# A helical minibinder on a loop of a bacterial MaoC-like protein

The starting design was a 71-residue minibinder of four helices, set against a projecting loop of a bacterial MaoC-like domain-containing protein.

Target sequence: MTDGFAEPGAPVHRLPHAEDYVTGAVHSLGAHRVTAEEIVSFARSYDPQPYHLDAQAGAASFFGGLVASGWHTGAIWMGLYVRAMLEGAKVEGSPGLESLRWHAPVRPGDVLHGRCEVGEIVPNPFRKDLVTVKKLGSLLREGETKPVMTLVLLARMLRRPASTDPTR

Starting binder sequence: MEYYKKMSDRDLVLFVYREALNMAAYGQLDLSQPTFAEMYEIALKLEETGDVDEVLEEFKKAWKKLKKENE

Folding the sequences together gives this model.
């Protein structure tokens, strides 16, 4: 069931085609507050290690408390990215990530700010209408300058149709 | 054209290899095109061996043909 609420105040960057991306541009993706309930819910399905499932097990571990799965932090970034940058976007898949790094644990109550920097923009070798845009993603805990997670996503974006002026 | 010139030979091989395999797996690579099919076969050789140097010269030749046909 959808209740009709959009994320109030969350940024939306409408970049429908490859030409709308500018190398070096940094896009704020909004924020996500992490709850213990979501940590356990994600881990139950996708990373059921004790320190992601149970606060007492977390406290007994070298983490010293309940911590989110690294994979969960990737999913958090992806959700912020999709909502903030992919509205109306002409995306045609991805061959994956070049990297994914977890730099610090994420805990209940953390507020994570998403960022996406546009990296290299490379024409697709097999489709003239496609371009690969490297998207350098990060999550930063509120009040901190060092990210807790970084990734590099390879996104296939469609070029704007060329029918209007073939000489340009 | 200028985009690819900024890439080392190794980076270019890896980029094209990843695109070819992924696009083929998702039905997005037109294997009826001879230069794409040739590049796909090179990508399969690289996947099997894991050795960019073994495919590098064959790749360079195939890449030249592919770029020419897509200009």
């Amino acid at each position: 069931m959808t209740d009709g609420f959009a994320e109030p105040g969350a940024p939306v960057h409408r970049l429908p085609h490859a030409e709308d991306y500018v190398t070096g541009a940094v896009h704020s993706l909004g924020a996500h507050r992490v709850t213990a309930e979501e940590i356990v819910s994600f881990a139950r399905s996708y990373d059921p290690q004790p320190y992601h499932l149970d606060a007492q097990a977390g406290a007994a571990s070298f983490f010293g408390g309940l911590v989110a799965s690294g994979w969960h932090t990737g999913a958090i970034w992806m959700g912020l990215y999709v909502r903030a940058m992919l509205e109306g976007a002409k995306v045609e898949g991805s061959p994956g990530l070049e990297s994914l790094r977890w730099h610090a644990p994420v805990r209940p109550g953390d507020v994570l700010h998403g960022r996406c920097e546009v990296g290299e923009i490379v024409p697709n070798p097999f489709r003239k209408d496609l371009v690969t845009v490297k998207k350098l993603g990060s999550l930063l805990r509120e009040g901190e300058t060092k990210p807790v997670m970084t990734l590099v996503l390879l996104a296939r974006m469609l070029r704007r149709p060329a029918s209007t002026d073939p000489t340009r | 054209m200028e985009y690819y010139k900024k890439m080392s030979d190794r980076d270019l091989v890896l980029f094209v290899y990843r695109e070819a395999l992924n696009m083929a797996a998702y039905g997005q690579l037109d294997l009826s095109q001879p230069t794409f099919a040739e590049m796909y076969e090179i990508a399969l050789k690289l996947e099997e061996t894991g050795d960019v140097d073994e495919v590098l010269e064959e790749f360079k030749k195939a890449w030249k043909k592919l770029k020419k046909e897509n200009e």

All structures and binding outcomes here were predicted by computer, and none was measured.

The binder surrounded the target's F126 with V16, A20, M23, L29, F36, M39 and L66, while its F15 and W63 lay against the target's P125. On helix 1, Y3 and Y4 met the target strand carrying V122 and P123. The binder's E19 made a hydrogen bond to the target's N124 and a salt bridge to its R156, an arginine also engaged by the binder's N22 and Q28.

Each mutant was made from, and compared with, the parent sequence, meaning the best design up to that point.

## The rim of the pocket around the target's F126

L29Y+N70D+E71W was predicted to impair binding. L29, in the binder loop after helix 2, had rested on the target's F126, and the larger, more polar tyrosine found no lasting contact. At the C-terminus, W71 lay against the target's K128, which D70 only grazed, as the asparagine had. Losing part of the pocket wall may have outweighed the gain at the periphery, though the three mutations could not be separated.

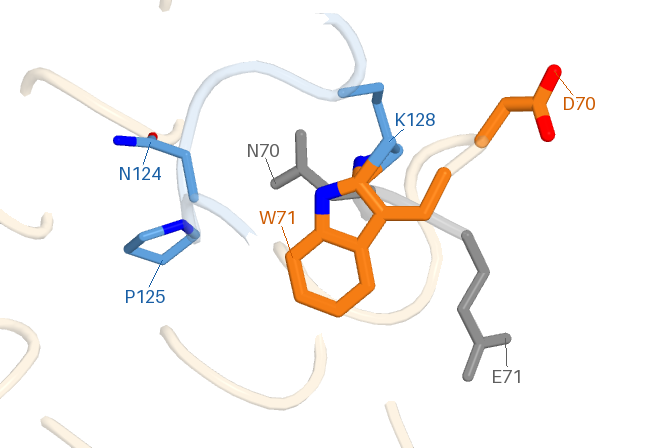
E71W and N70D near the target's N124, P125 and K128, with old side chains in gray, new ones in orange and target residues in blue. Dashes in these pictures mark polar contacts in a single prediction; the discussion ignores those that don't recur across predictions.

Binding was also predicted to suffer with F36M+L66D+E69Y. On helix 3, methionine kept the contact that F36 had made with the target's F126. On helix 4, aspartate gave up the one made by L66, and position 69 stayed clear of the target. A short, charged side chain is a poor partner for a phenyl ring, which made L66D a plausible but unproven cause.

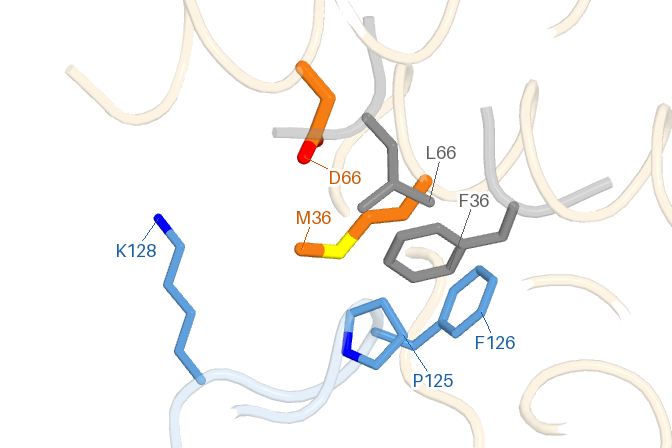
F36M and L66D with the target's P125, F126 and K128.

## Helix 2 and the neighbouring side chains

Y4Q+E19Q+L29H+N70W was predicted to impair binding severely, and the mutant could not be placed reliably on the target. In the parent sequence, Y4 had covered the target's V122 and P123, E19 had paired with its R156, and L29 had touched its F126. The mutations removed an aromatic ring, a negative charge and an aliphatic contact together, while adding bulk near the C-terminus, so none could be singled out.

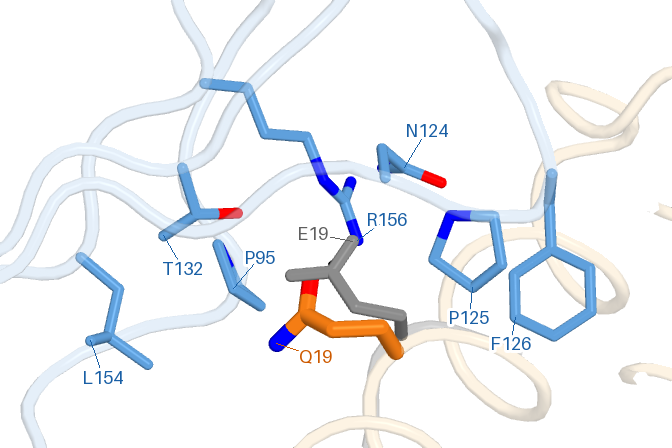
E19Q among target residues including N124, P125, F126 and R156.

M23R, on helix 2, left predicted binding about the same. Methionine had lain against the target's N124 and F126. Arginine kept the F126 contact but brought a positive charge close to the target's R127 and R156, and the binder's Q28 lost its hydrogen bond to R156. The long hydrocarbon stem of arginine perhaps stood in for methionine well enough to make this tolerable. Without a gain, the mutation was not kept.

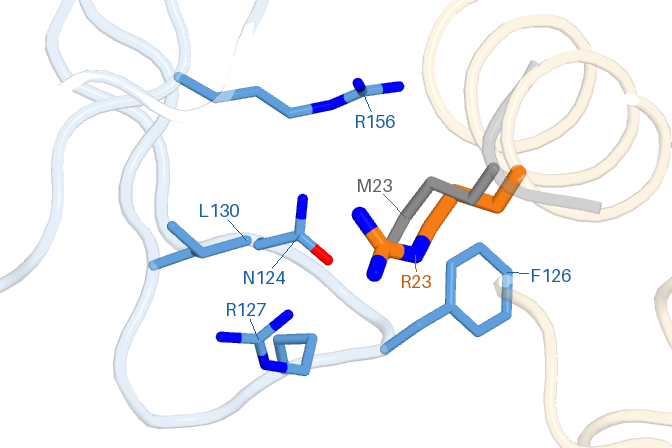
M23R beside the target's N124, F126, R127, L130 and R156.

The single mutation E19F was predicted to impair binding. Glutamate had hydrogen-bonded to the target's N124, touched F126 and formed the salt bridge with R156. No dependable arrangement of the mutant complex emerged, but a phenyl ring can supply neither of those polar interactions, which probably accounted for the loss.

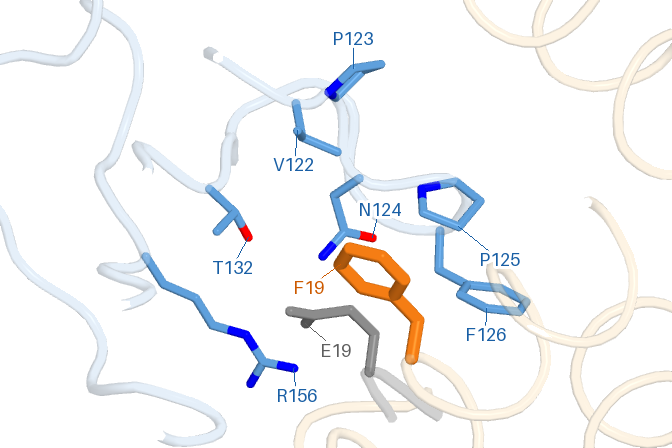
E19F with nearby target residues, including N124, F126 and R156.

For L29K+F36K+L66M+E69D, the prediction was a large impairment of binding, again without a trustworthy structure. The binder's L29, F36 and L66 had all bordered the target's F126, while E69 had made no lasting contact. Two lysines in that nonpolar lining would be costly to shield from water, and may have disturbed the binder's own fold as well.

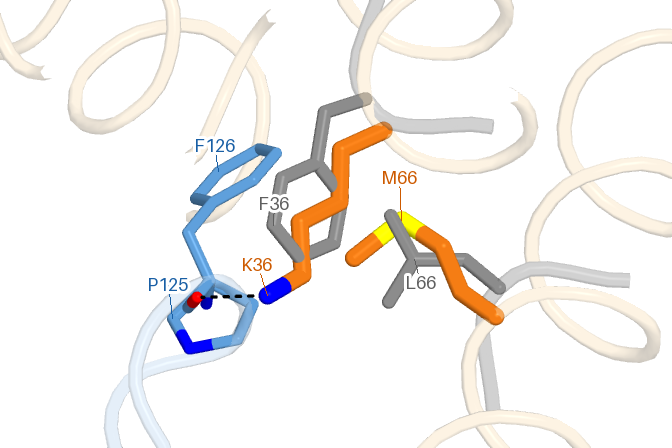
L66M and F36K near the target's P125 and F126.

A20R alone was predicted to impair binding sharply. The small alanine on helix 2 had sat directly against the target's F126, and with arginine there the binder had no well-defined position. The likely explanation was space: a methyl group left room for the target's ring, where a long, charged side chain would crowd it.

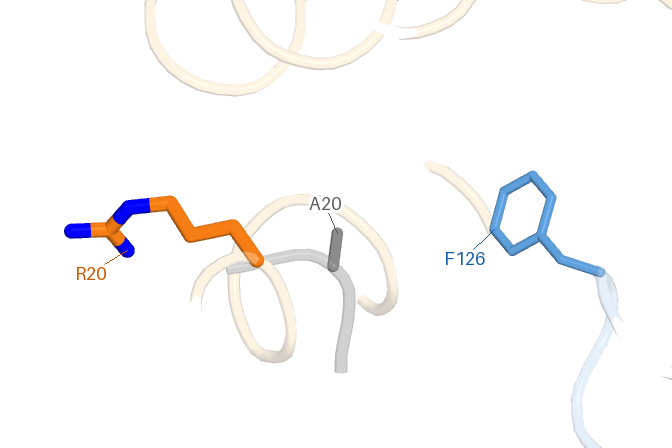
A20R next to the target's F126.

## Along the target loop from P123 to K128

F36H was predicted to improve binding. Like phenylalanine, histidine lay against the target's F126, but it also formed a hydrogen bond to that residue's backbone. Elsewhere, the binder's N70 gained a hydrogen bond to the backbone of the target's P125, and Y3 reached V122. A flat ring with polar nitrogens seemed to suit a place where both side chain and backbone were accessible. H36 entered the parent sequence.

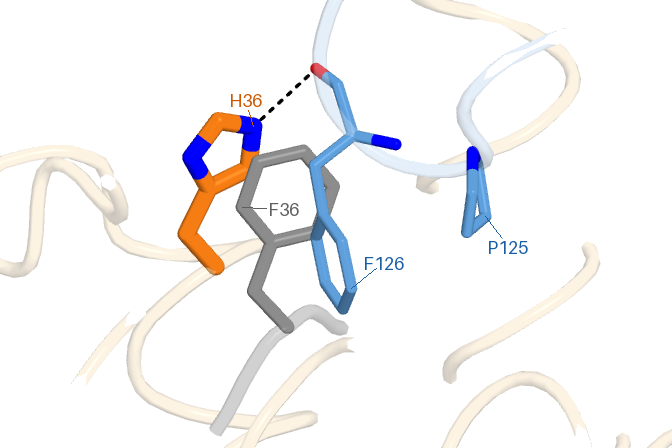
F36H with the target's P125 and F126.

Repeated in this new parent sequence, E19F was once more predicted to impair binding. This time the contacts could be seen: phenylalanine lay against the target's N124, P125 and F126, but the hydrogen bond to N124 and the salt bridge to R156 were gone. Nonpolar contact apparently could not replace a carboxylate between those partners.

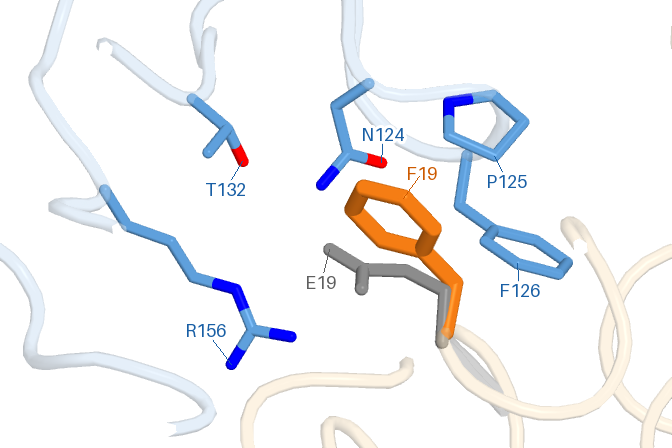
E19F among the target's N124, P125, F126, T132 and R156.

Y4F+Q28M+W63F+N70M brought a predicted improvement in binding. F4 kept the tyrosine's contacts with the target's P123 and P125, without its hydrogen bond to the P123 backbone. M28 gave up glutamine's hydrogen bonds to the target's E92 backbone and R156, and only skimmed the surface. F63 made less contact with P125 than tryptophan had. M70 traded asparagine's backbone hydrogen bond for contact along the target's F126, R127 and K128, and H36 lost its hydrogen bond too.

The flexible, nonpolar M70 offered the most visible gain, but it was never tested alone. All four mutations were carried forward.

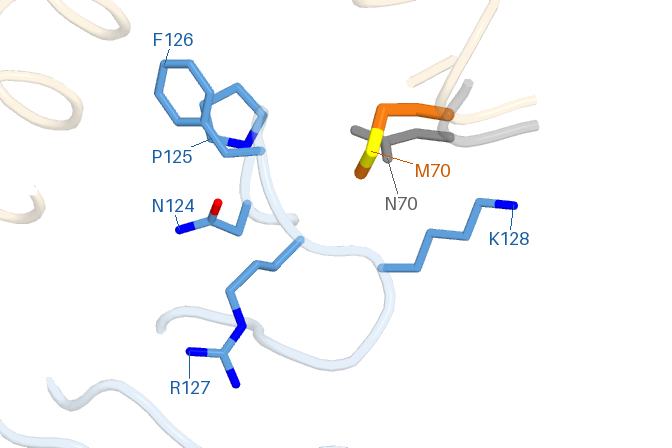
N70M beside the target loop from N124 to K128.

## The target's strand and the binder's outer surface

With F15Y+E38K+E48K, predicted binding was essentially unchanged. Tyrosine preserved the contacts of F15 with the target's V122 and P125 and added a hydrogen bond to the P123 backbone. The two charge reversals on helix 3 lay away from the target. The new bond may only have repaid the cost of taking a hydroxyl out of water, or the mutations may have offset one another. The parent sequence stayed as it was.

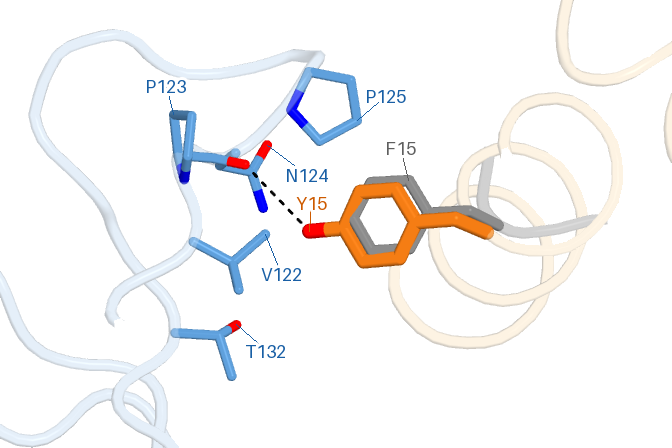
F15Y near the target's V122, P123, N124, P125 and T132.

K5D+E47R+K68E was predicted to improve binding, and became the parent sequence. These positions, on helices 1, 3 and 4, had no persistent contact with the target before or after, although H36 regained its hydrogen bond to the backbone of the target's F126. Direct contacts did not explain the result. A more negative net charge might have suited the target's R127, K128 and R156, or the effect might have come through the binder's own structure.

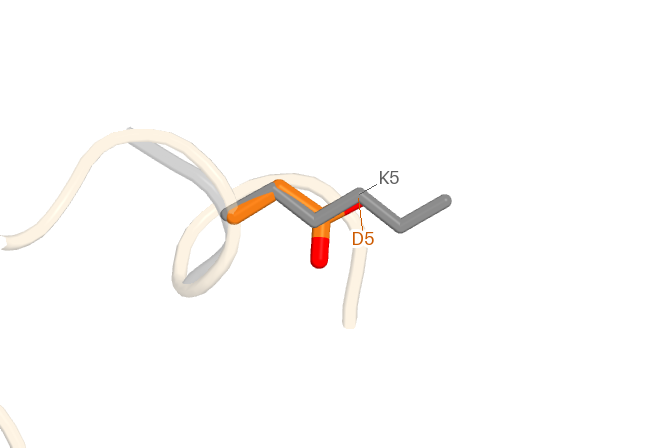
K5D on the binder, with no target residue close enough to be drawn.

## From helix 1 across to the pocket

M1L+N22I+M23Q+H36M was predicted to impair binding greatly. I22 still touched the target's P95 but lacked asparagine's hydrogen bond to R156. Q23 only brushed N124, F126 and R127, where methionine had fitted closely. M36 stayed against F126 without histidine's backbone hydrogen bond, and L1 lost a faint contact with the target loop. The binder's L66 also drew away from P125. Several losses around the loop probably added up.

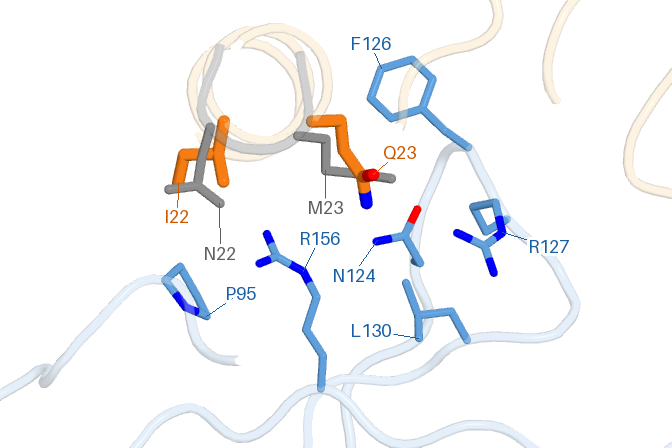
M23Q and N22I near the target's P95, N124, F126, R127, L130 and R156.

Y3T, on helix 1, was predicted to impair binding. By this stage the tyrosine lay across the target's E120, V122 and P123 and made a hydrogen bond to E120. Threonine just reached I121 and P123. Other contacts shifted, with the binder's F4 moving from P125 to V122 and its F15 meeting T132, but these apparently did not compensate for the missing ring and hydrogen bond.

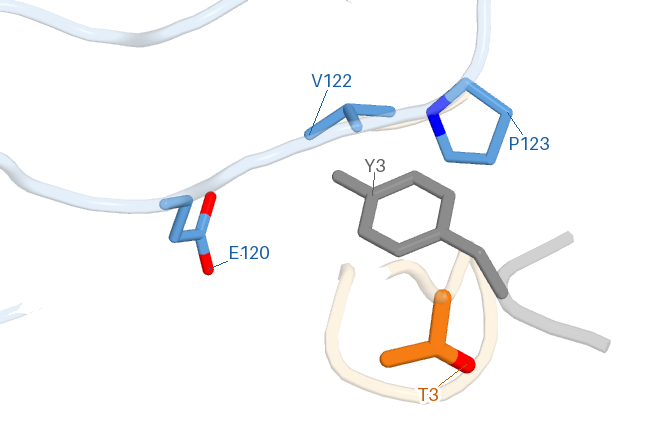
Y3T with the target's E120, V122 and P123.

The prediction for Y3G was likewise impaired binding. Glycine left only marginal contact with the target's I121 and P123. Farther away, H36 lost its backbone hydrogen bond and M70 slipped off the target's F126 and R127. Glycine also tends to loosen helices, but the similar outcome with threonine suggested that the shared problem was loss of the tyrosine's reach across the strand.

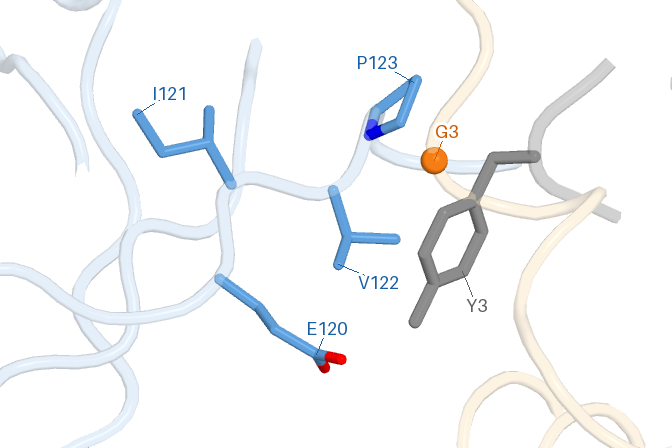
Y3G beside the target's E120, I121, V122 and P123.

F63W, restoring the original residue on helix 4, was predicted to improve binding and was kept. Phenylalanine had scarcely met the target's P125, whereas the larger indole settled against it, a favourable pairing for a proline ring. The gain came even though H36 lost its hydrogen bond and L66 its contact with P125. It suggested that the earlier group containing W63F had benefited from its other mutations.

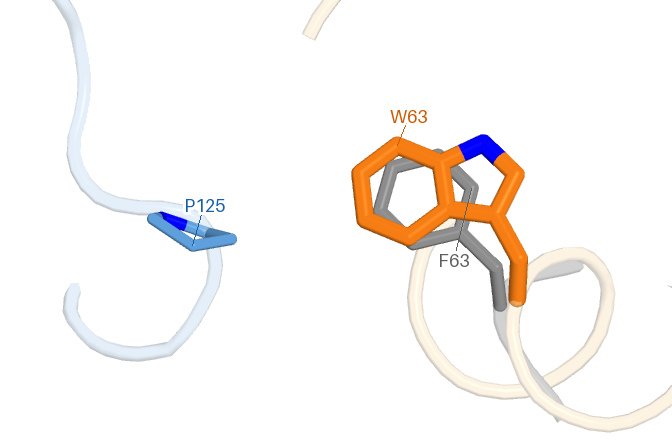
F63W next to the target's P125.

Y3W+V16W+M23T was predicted to impair binding heavily and gave no reliable structure. In the parent sequence, Y3 had bonded to the target's E120, V16 had touched P125 and F126, and M23 had spanned N124, F126 and R127. Tryptophan at position 16 may have overfilled the pocket while threonine at 23 fell short of the loop, but the effect of each mutation remained unknown.

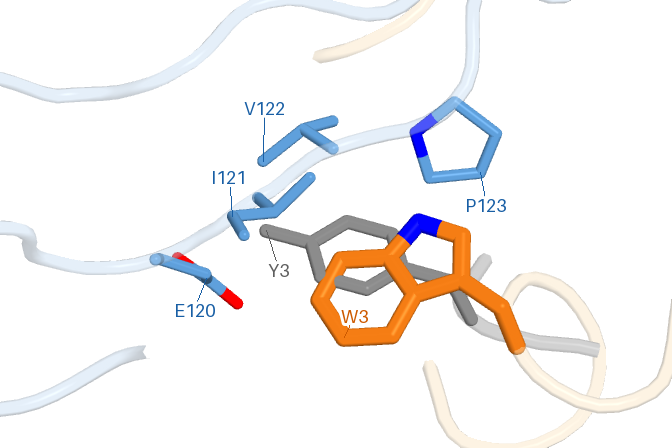
Y3W near the target's E120, I121, V122 and P123.

## The interface as a whole

The best design carried Y4F+K5D+Q28M+F36H+E47R+K68E+N70M relative to the start. It was predicted to bind far better, and its interface was modelled with confidence.

Final binder sequence: MEYFDKMSDRDLVLFVYREALNMAAYGMLDLSQPTHAEMYEIALKLRETGDVDEVLEEFKKAWKKLKEEME

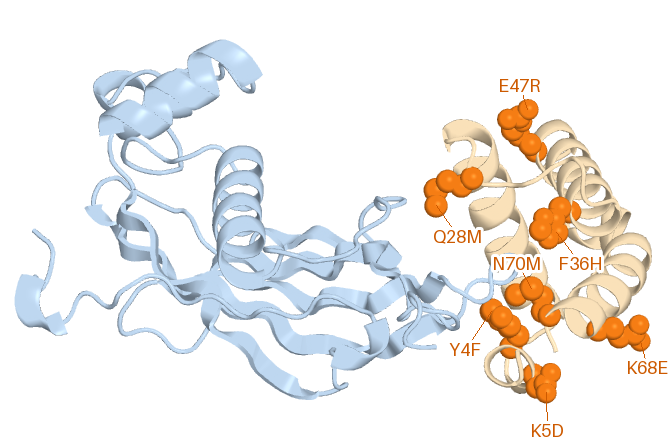
The final complex, with the target in pale blue, the binder in pale orange and side chains that differ from the start as orange spheres.

The predictions favored a close, largely nonpolar pocket for the target's F126, built from the binder's V16, A20, M23, L29, H36, M39 and L66, with M70 extending along the loop. Position 20 did better with alanine than with a long, charged side chain. Position 36 preferred histidine to phenylalanine, although its hydrogen bond came and went and was absent from the final design. Position 23 tolerated a long side chain of either methionine or arginine.

Beside the pocket, the predictions favored aromatic rings over the target's prolines and strand: tryptophan at binder position 63, phenylalanine or tyrosine at 4 and 15, and a tyrosine at 3 that could reach the target's E120. The target's N124 and R156 were best met by glutamate at 19, with N22 also bonding to R156 in the final design.

The changes to avoid, on these predictions, were crowding position 20, removing the carboxylate at 19, and shrinking the side chain at 3 or 63. Charged or polar replacements at 29 and 66, and lysine at 36, also looked unfavourable, though they were seen only in combination with other mutations.